The target is a SiaC family regulatory phosphoprotein domain-containing protein from a Crocinitomicaceae bacterium. Its binding site is a mostly helical surface, with a nonpolar patch bordered by serines on one side and by charged residues elsewhere.

Target sequence: MENLSIENTKSTPKVIGNTESCSLIMSGNLFPENSIIFFKPIYNWITELSKNRDQFELEFELNYISSSSVIQILKAMQLVEELYPTEKIKFKWKYEVDDEDIQKLGEEFEKLTKSSMDLIEVDC

Starting binder, a 68-residue minibinder: SEVIEAVEEVIEEPIEELERKPSLDRRIELLRLVAAFMNTKAAGGPGAEEKMEEILRKLRELLAKIRQ

Predicted structure:
Amino acid sequence: MENLSIENTKSTPKVIGNTESCSLIMSGNLFPENSIIFFKPIYNWITELSKNRDQFELEFELNYISSSSVIQILKAMQLVEELYPTEKIKFKWKYEVDDEDIQKLGEEFEKLTKSSMDLIEVDC
Amino acid sequence: SEVIEAVEEVIEEPIEELERKPSLDRRIELLRLVAAFMNTKAAGGPGAEEKMEEILRKLRELLAKIRQ
């Protein structure tokens, strides 16, 4: 299977999925016109990778997250937890120190998931 | 099950983003309701259907507020 690469726009993030490191990184703004359509290739890639890999890292570095997109992030995290062993999953949530909304969303995702999550403060 | 299908239809329906800056509290409440549904569906057991019906009602109320 191939790596996943989606270029960012003003309203959608850059997405990089790497088959060798078993990781997916999403960075930028996340308010697509249709969040379900935007996430479909991401769900498919995570699922296809799980057929031959038993570890996964999912990283978010988002500046803005729409209401529909928070649902899709939760579904992505739960899909990873369904397909990969909990002890081999890592979630990474990066937030700027001045972005209380993004920080608190990350804290909520940490409470709602079972896997290890790193809440990472960044200076940008 | 009919209630599971109804909840999945609600959460899979595109949410019109009518707010310029969506409320943090509403996003957190939305997340908690969806997580509660998924956990209830996975666990099953007695009372699961009744609990999922309650979650569906709350989701519909919350989404109505978001669309205003």
């Amino acid at each position: 299977m191939e790596n996943l690469s989606i270029e960012n726009t003003k309203s959608t993030p850059k997405v990089i999925g790497n088959t060798e490191s078993c990781s997916l990184i999403m960075s930028g703004n996340l308010f697509p016109e249709n969040s379900i359509i935007f996430f479909k290739p991401i769900y498919n890639w995570i699922t296809e990778l799980s057929k031959n890999r038993d570890q996964f890292e999912l990283e978010f570095e988002l500046n803005y997250i729409s209401s529909s997109s928070v649902i899709q992030i939760l579904k992505a995290m739960q899909l990873v937890e369904e397909l990969y062993p909990t002890e081999k999953i890592k979630f990474k949530w990066k937030y700027e120190v001045d972005d209380e909304d993004i920080q608190k969303l990350g804290e909520e995702f940490e409470k709602l998931t079972k896997s290890s999550m790193d809440l990472i403060e960044v200076d940008c | 099950s009919e209630v599971i299908e109804a909840v999945e239809e609600v959460i899979e329906e595109p949410i019109e983003e009518l707010e310029r800056k969506p409320s943090l509290d509403r996003r957190i409440e939305l997340l908690r309701l969806v997580a509660a549904f998924m956990n209830t569906k996975a666990a099953g057991g007695p009372g699961a259907e009744e609990k999922m019906e309650e979650i569906l009602r709350k989701l519909r109320e919350l989404l109505a507020k978001i669309r205003q």

In the starting model, binder helix 2 lay across the target's Val70, Ile71, Leu74, Leu105, Phe109 and Leu112, with salt bridges to its Asp101 and Glu108. Helix 1 and the following loop met the target's stretch from Tyr64 to Ser68. All structures and effects on binding here were computed, and none was measured. Each step made substitutions in the current lead, the best binder so far, and was compared with it.

## Step 1: Leu24→His + Arg32→His

Predicted affinity for this variant fell sharply, and it could not be placed reliably on the target. Leu24 had rested against target Asp101, Lys104 and Leu105, while Arg32 had formed the salt bridge with Glu108. Histidine is more polar than leucine and, unlike arginine, mostly uncharged, so either substitution could have removed a useful interaction.

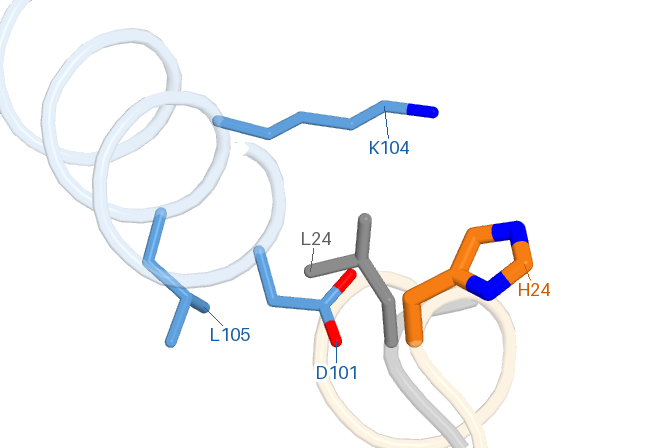
Leu24→His beside target Asp101, Lys104 and Leu105, with the old side chain gray, the new one orange and target residues blue. Dashes in these pictures mark polar contacts in a single prediction; a bond that most other predictions lack is treated as absent in the text.

## Step 2: Lys21→Leu

This substitution was expected to weaken the complex. Lys21, in the loop, had only grazed target Tyr64 and Asp101, whereas leucine settled against Ser67. Nearby, binder Glu17 and Arg20 lost hydrogen bonds to the Ser67 backbone and Tyr64. The new packing apparently did not repay those losses.

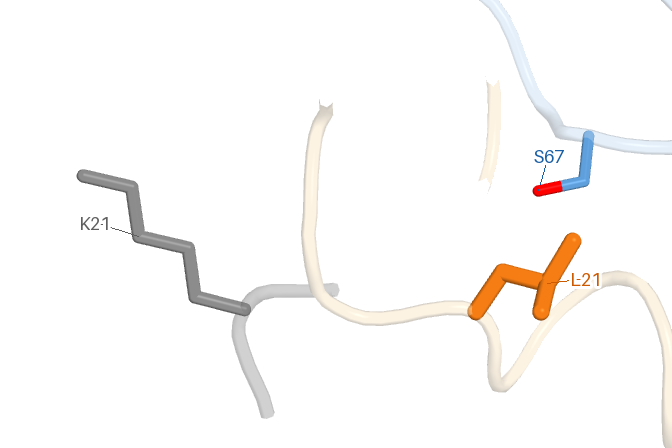
Lys21→Leu near target Ser67, with the old binder overlaid on the new pose.

## Step 3: Ile11→Leu + Glu12→Arg + Val34→Arg

Swapping in these three left a much weaker predicted binder, with no dependable pose. Ile11 and Glu12 had been marginal to the interface, but Val34 had sat on target Ile71 and Leu74. A long, charged arginine on that nonpolar surface was the likeliest problem, though it was not tested alone.

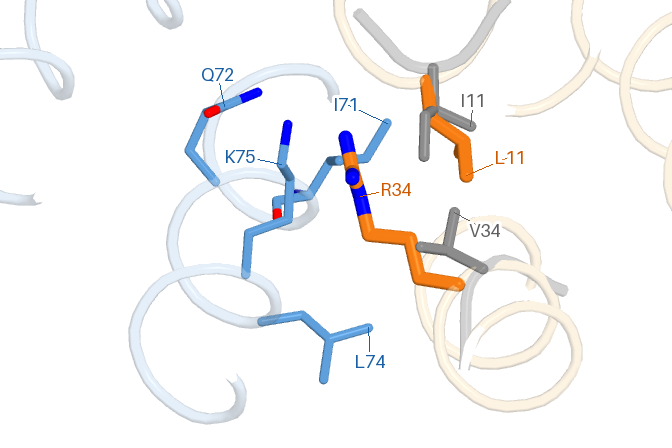
Val34→Arg and Ile11→Leu overlaid on the earlier pose, beside target Ile71, Gln72, Leu74 and Lys75.

## Step 4: Glu17→Gln + Ala35→Val

With this pair introduced, modelled binding weakened greatly and the pose became uncertain. Glu17 had hydrogen-bonded to target Ser67, including its backbone, and Ala35 had touched Leu112. A neutral amide may have accepted those bonds less well, or the branched valine may have crowded the helix against the target.

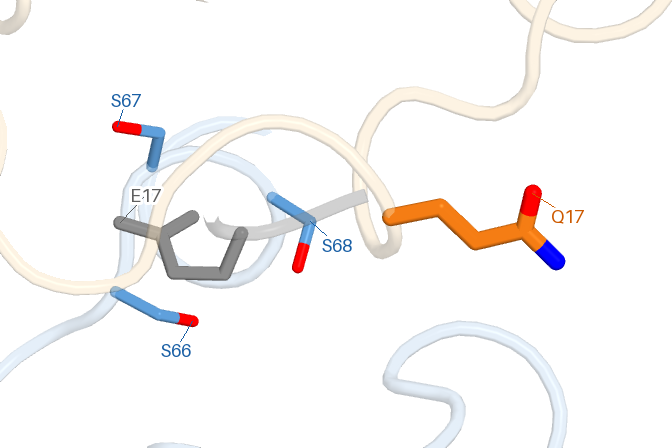
Glu17→Gln overlaid on the earlier pose, beside target Ser66, Ser67 and Ser68.

## Step 5: Met38→Leu

Computed affinity stayed about level, and the lead was retained. Methionine had reached target Lys75 and Gln78, while the shorter leucine kept only Gln78. Binder Ile11 and Glu12 gained contacts with target Ile71 and Ile36, perhaps offsetting the loss.

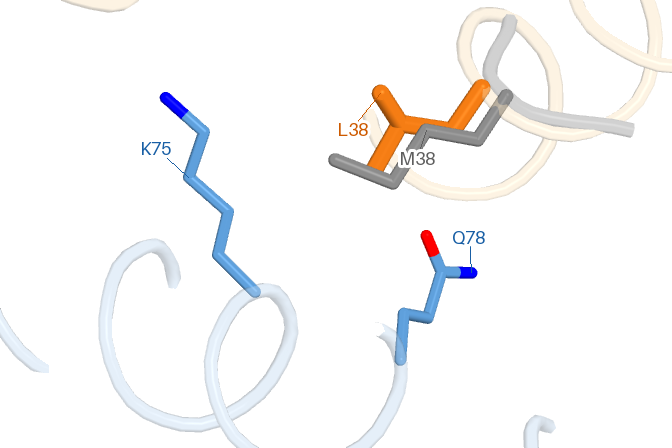
Met38→Leu beside target Lys75 and Gln78.

## Step 6: Glu19→Lys + Arg20→Pro + Arg32→Tyr

This combination was expected to weaken the complex severely. Tyr32 hydrogen-bonded to target Glu108 and touched Leu112, but could not reproduce the salt bridge. Lys19 remained peripheral, and Pro20, a residue that disrupts helices, lost the backbone hydrogen bond to target Tyr64. The binder shifted, separating its Val34 from target Leu74. No single cause could be isolated.

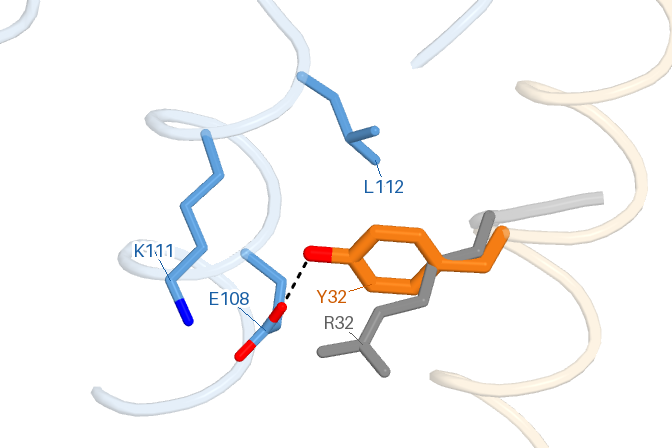
Arg32→Tyr beside target Glu108, Lys111 and Leu112.

## Step 7: Glu17→Leu + Glu19→Leu + Lys21→Trp

These substitutions produced a far weaker predicted binder that found no clear placement. Leucine could not make the side-chain hydrogen bonds that Glu17 had offered target Ser67. The other two positions had been only lightly engaged. Together, three hydrophobic side chains probably suited this polar edge poorly.

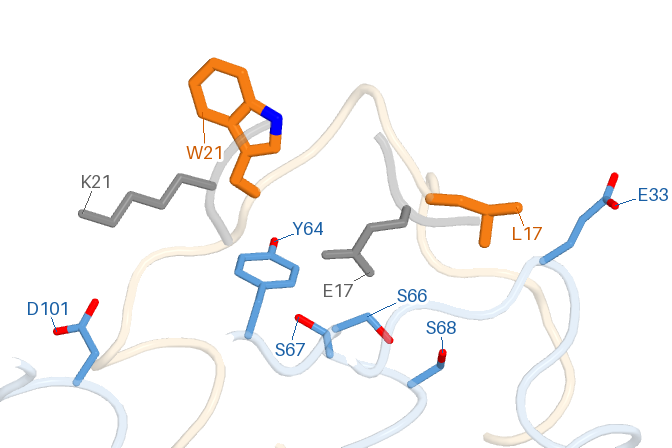
Glu17→Leu and Lys21→Trp with target Glu33, Tyr64, Ser66, Ser67, Ser68 and Asp101.

## Step 8: Ile28→Lys + Val34→Leu

Once these were introduced, predicted binding weakened. Both positions kept their target partners: Glu108 for Lys28, and Ile71 and Leu74 for Leu34. Lys28 formed no salt bridge, although binder Lys21 gained one with target Asp101, and Met38 lost target Lys75. The contacts did not clearly explain the decline.

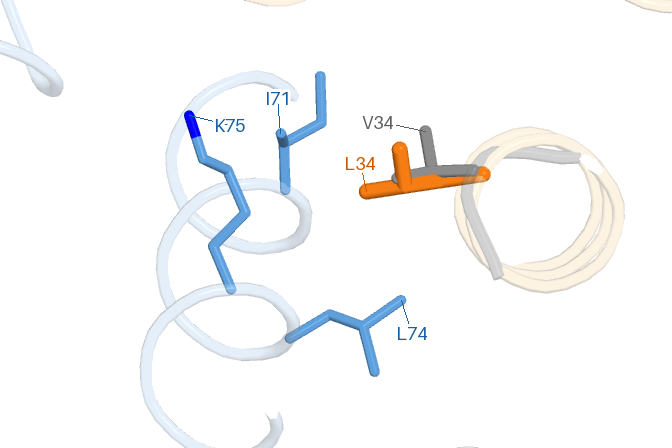
Val34→Leu beside target Ile71, Leu74 and Lys75.

## Step 9: Arg20→Trp + Leu30→Met

Modelled affinity dropped steeply for this variant. Met30 still met target Ser67 and Ile71, but Trp20 lost the backbone hydrogen bond to Tyr64. The pose moved, costing binder Glu17 its bond to the Ser67 backbone and Arg27 its contact with target Val70. Either the bulky tryptophan or the more flexible methionine could have unsettled the fit.

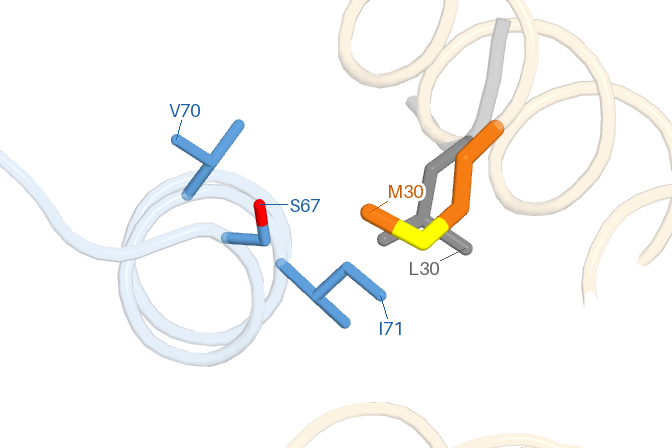
Leu30→Met beside target Ser67, Val70 and Ile71.

## Step 10: Glu19→Asp

This substitution was expected to strengthen the complex, and the variant became the current lead. Glu19 had hardly reached target Tyr64, whereas Asp19 lay against Ser66 and hydrogen-bonded to the Ser67 backbone. Binder Glu17 gave up its own bond to that backbone, and Arg20 and Pro22 lost interactions with Tyr64. Backbone amides near the start of a helix often lack partners, and the short carboxylate plausibly served them better in this rearranged interface.

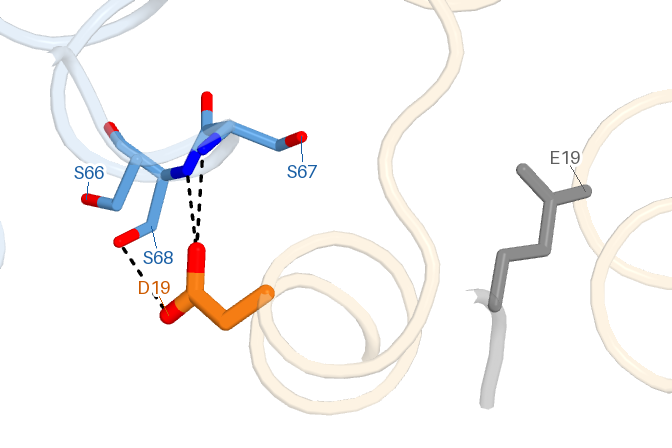
Glu19→Asp beside target Ser66, Ser67 and Ser68, with the old binder overlaid on the new pose.

## Step 11: Leu30→Ala

Swapping in alanine left a much weaker predicted binder. Leu30 had covered target Ile71, which the lone methyl group could scarcely reach. Binder Leu31 picked up contacts with target Glu108 and Leu112, but these apparently could not replace the lost hydrophobic packing.

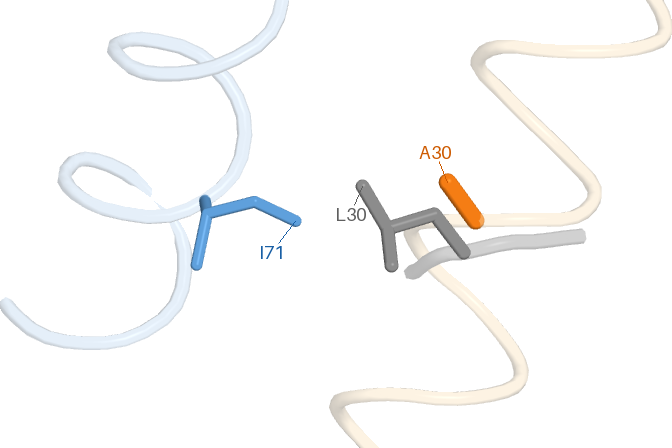
Leu30→Ala beside target Ile71.

## Step 12: Arg27→Leu + Ala35→Ser

With these two in place, computed binding improved, and both were carried forward. Arg27 had hydrogen-bonded to target Ser67 and the Ile65 backbone. Leucine gave up those bonds but lay against Ser67 and Val70, suggesting that nonpolar packing could serve here instead. Ser35 kept target Leu112 and added Leu74. The gain could not be divided between the two substitutions.

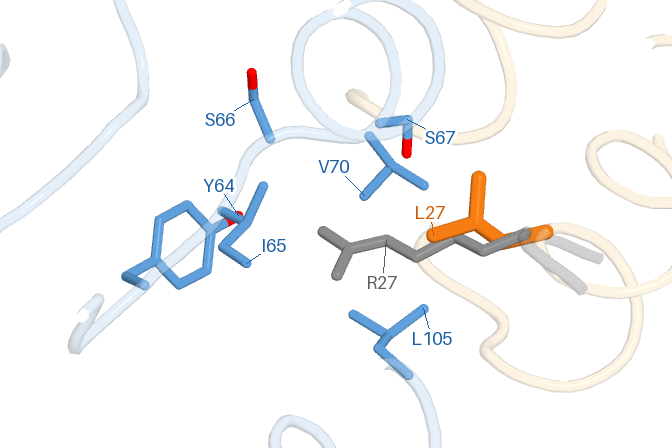
Arg27→Leu with target Tyr64, Ile65, Ser66, Ser67, Val70 and Leu105.

## Step 13: Leu31→Met + Phe37→His + Met52→Leu

Predicted affinity rose, making this variant the current lead. Met31 kept target Val70, Phe109 and Leu112, and traded Leu74 for Leu105 and Glu108. Its longer, unbranched chain may have followed the surface between the target helices more closely. Binder Asp19 also gained hydrogen bonds to target Ser68. Positions 37 and 52 had no consistent target contact before or after, but indirect contributions from them could not be excluded.

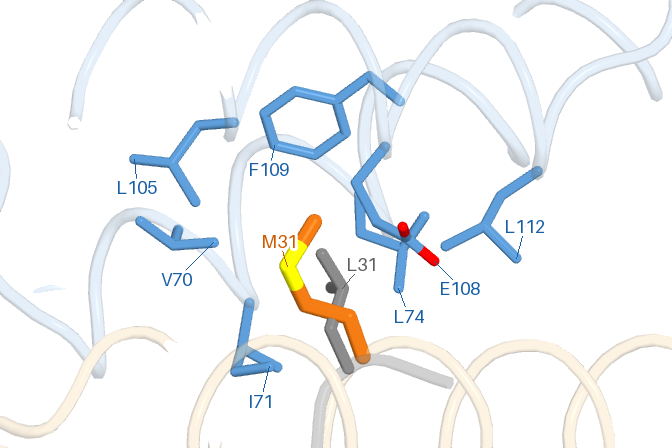
Leu31→Met with target Val70, Ile71, Leu74, Leu105, Glu108, Phe109 and Leu112.

## Step 14: Leu30→Glu

Glutamate here was expected to weaken the complex greatly, and no trustworthy pose emerged. It replaced the leucine on target Ile71 with a charge that would probably be costly to bury. Together with the alanine result, this suggested that position 30 needed both bulk and hydrophobicity.

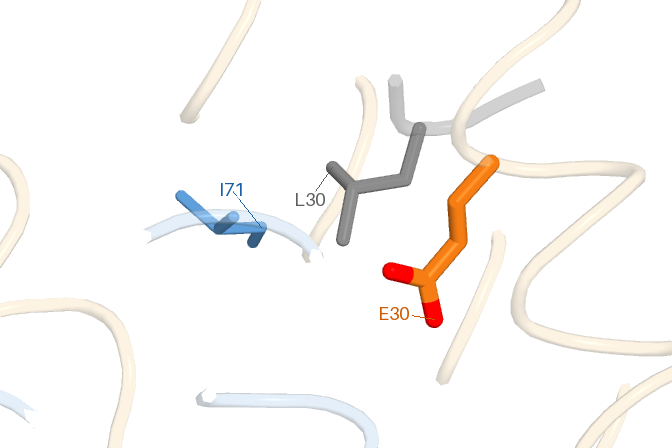
Leu30→Glu beside target Ile71.

## Step 15: Asp19→Glu + Leu27→Arg + Met31→Leu

Restoring these three starting residues gave a far weaker predicted binder. The pose shifted, and Glu19 exchanged the hydrogen bonds with target Ser67 and Ser68 for a backbone bond to Tyr64. Leu31 regained target Leu74 but lost Leu105, Glu108 and Leu112. Arg27 formed a salt bridge with target Asp101, which was evidently not enough. The result supported the three replaced residues as a group.

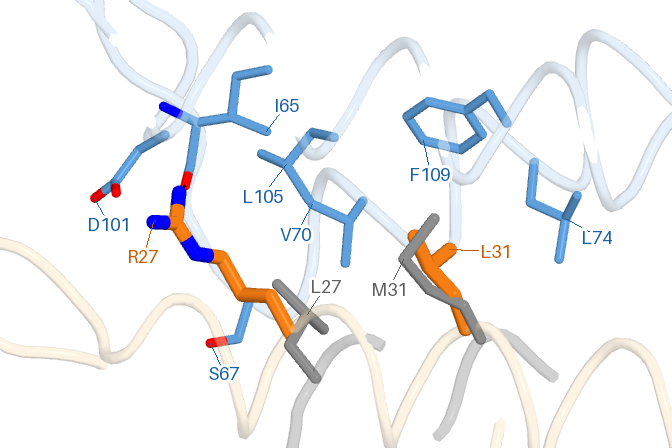
Met31→Leu and Leu27→Arg with target Ile65, Ser67, Val70, Leu74, Asp101, Leu105 and Phe109.

## Step 16: Met38→Ile

With isoleucine introduced, modelled binding weakened. Met38 had spanned target Leu74, Lys75 and Gln78, and Ile38 retained only Gln78. Leucine had been tolerated in the starting design, when this position did not yet engage Leu74. The larger loss of contact, or isoleucine's branching near the backbone, may explain the difference.

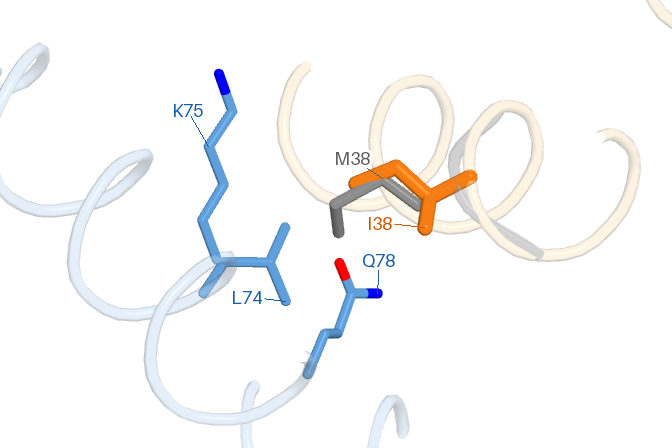
Met38→Ile beside target Leu74, Lys75 and Gln78.

## The final design

The best design was that of step 13, carrying Glu19→Asp + Arg27→Leu + Leu31→Met + Ala35→Ser + Phe37→His + Met52→Leu. It was predicted to bind far better than the start, with a confidently modelled interface.

Final sequence: SEVIEAVEEVIEEPIEELDRKPSLDRLIELMRLVSAHMNTKAAGGPGAEEKLEEILRKLRELLAKIRQ

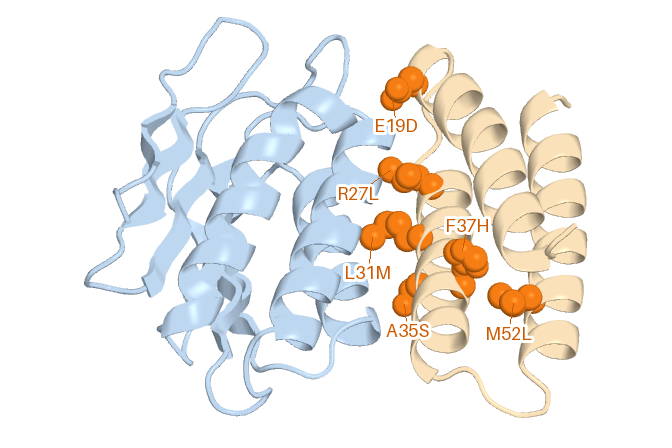
The whole final complex, with the target pale blue, the binder pale orange and side chains that differ from the start shown as orange spheres.

## What the target wants

The predictions favored a hydrophobic face on binder helix 2. The clearest case was Leu30 over target Ile71. Around it, the best design placed Leu27 on target Val70, a flexible Met31 among Val70, Leu105, Phe109 and Leu112, Val34 on Ile71 and Leu74, and a small Ser35 by Leu112, although these four were only ever varied in combinations. Met38 supplied reach to target Leu74, Lys75 and Gln78.

At the polar edge, the models preferred a short acid, Asp19, hydrogen-bonding to target Ser67 and Ser68. Leu24 against target Leu105 and the Arg32 salt bridge to Glu108 were retained throughout, and the variants that replaced them, always with other substitutions, were predicted to bind much worse.

The predictions argued against shrinking or charging position 30, and against isoleucine at 38 or leucine at 21. Less directly, they disfavored arginine at 34 and proline or large hydrophobic residues near the end of helix 1, where the binder meets the target's serines.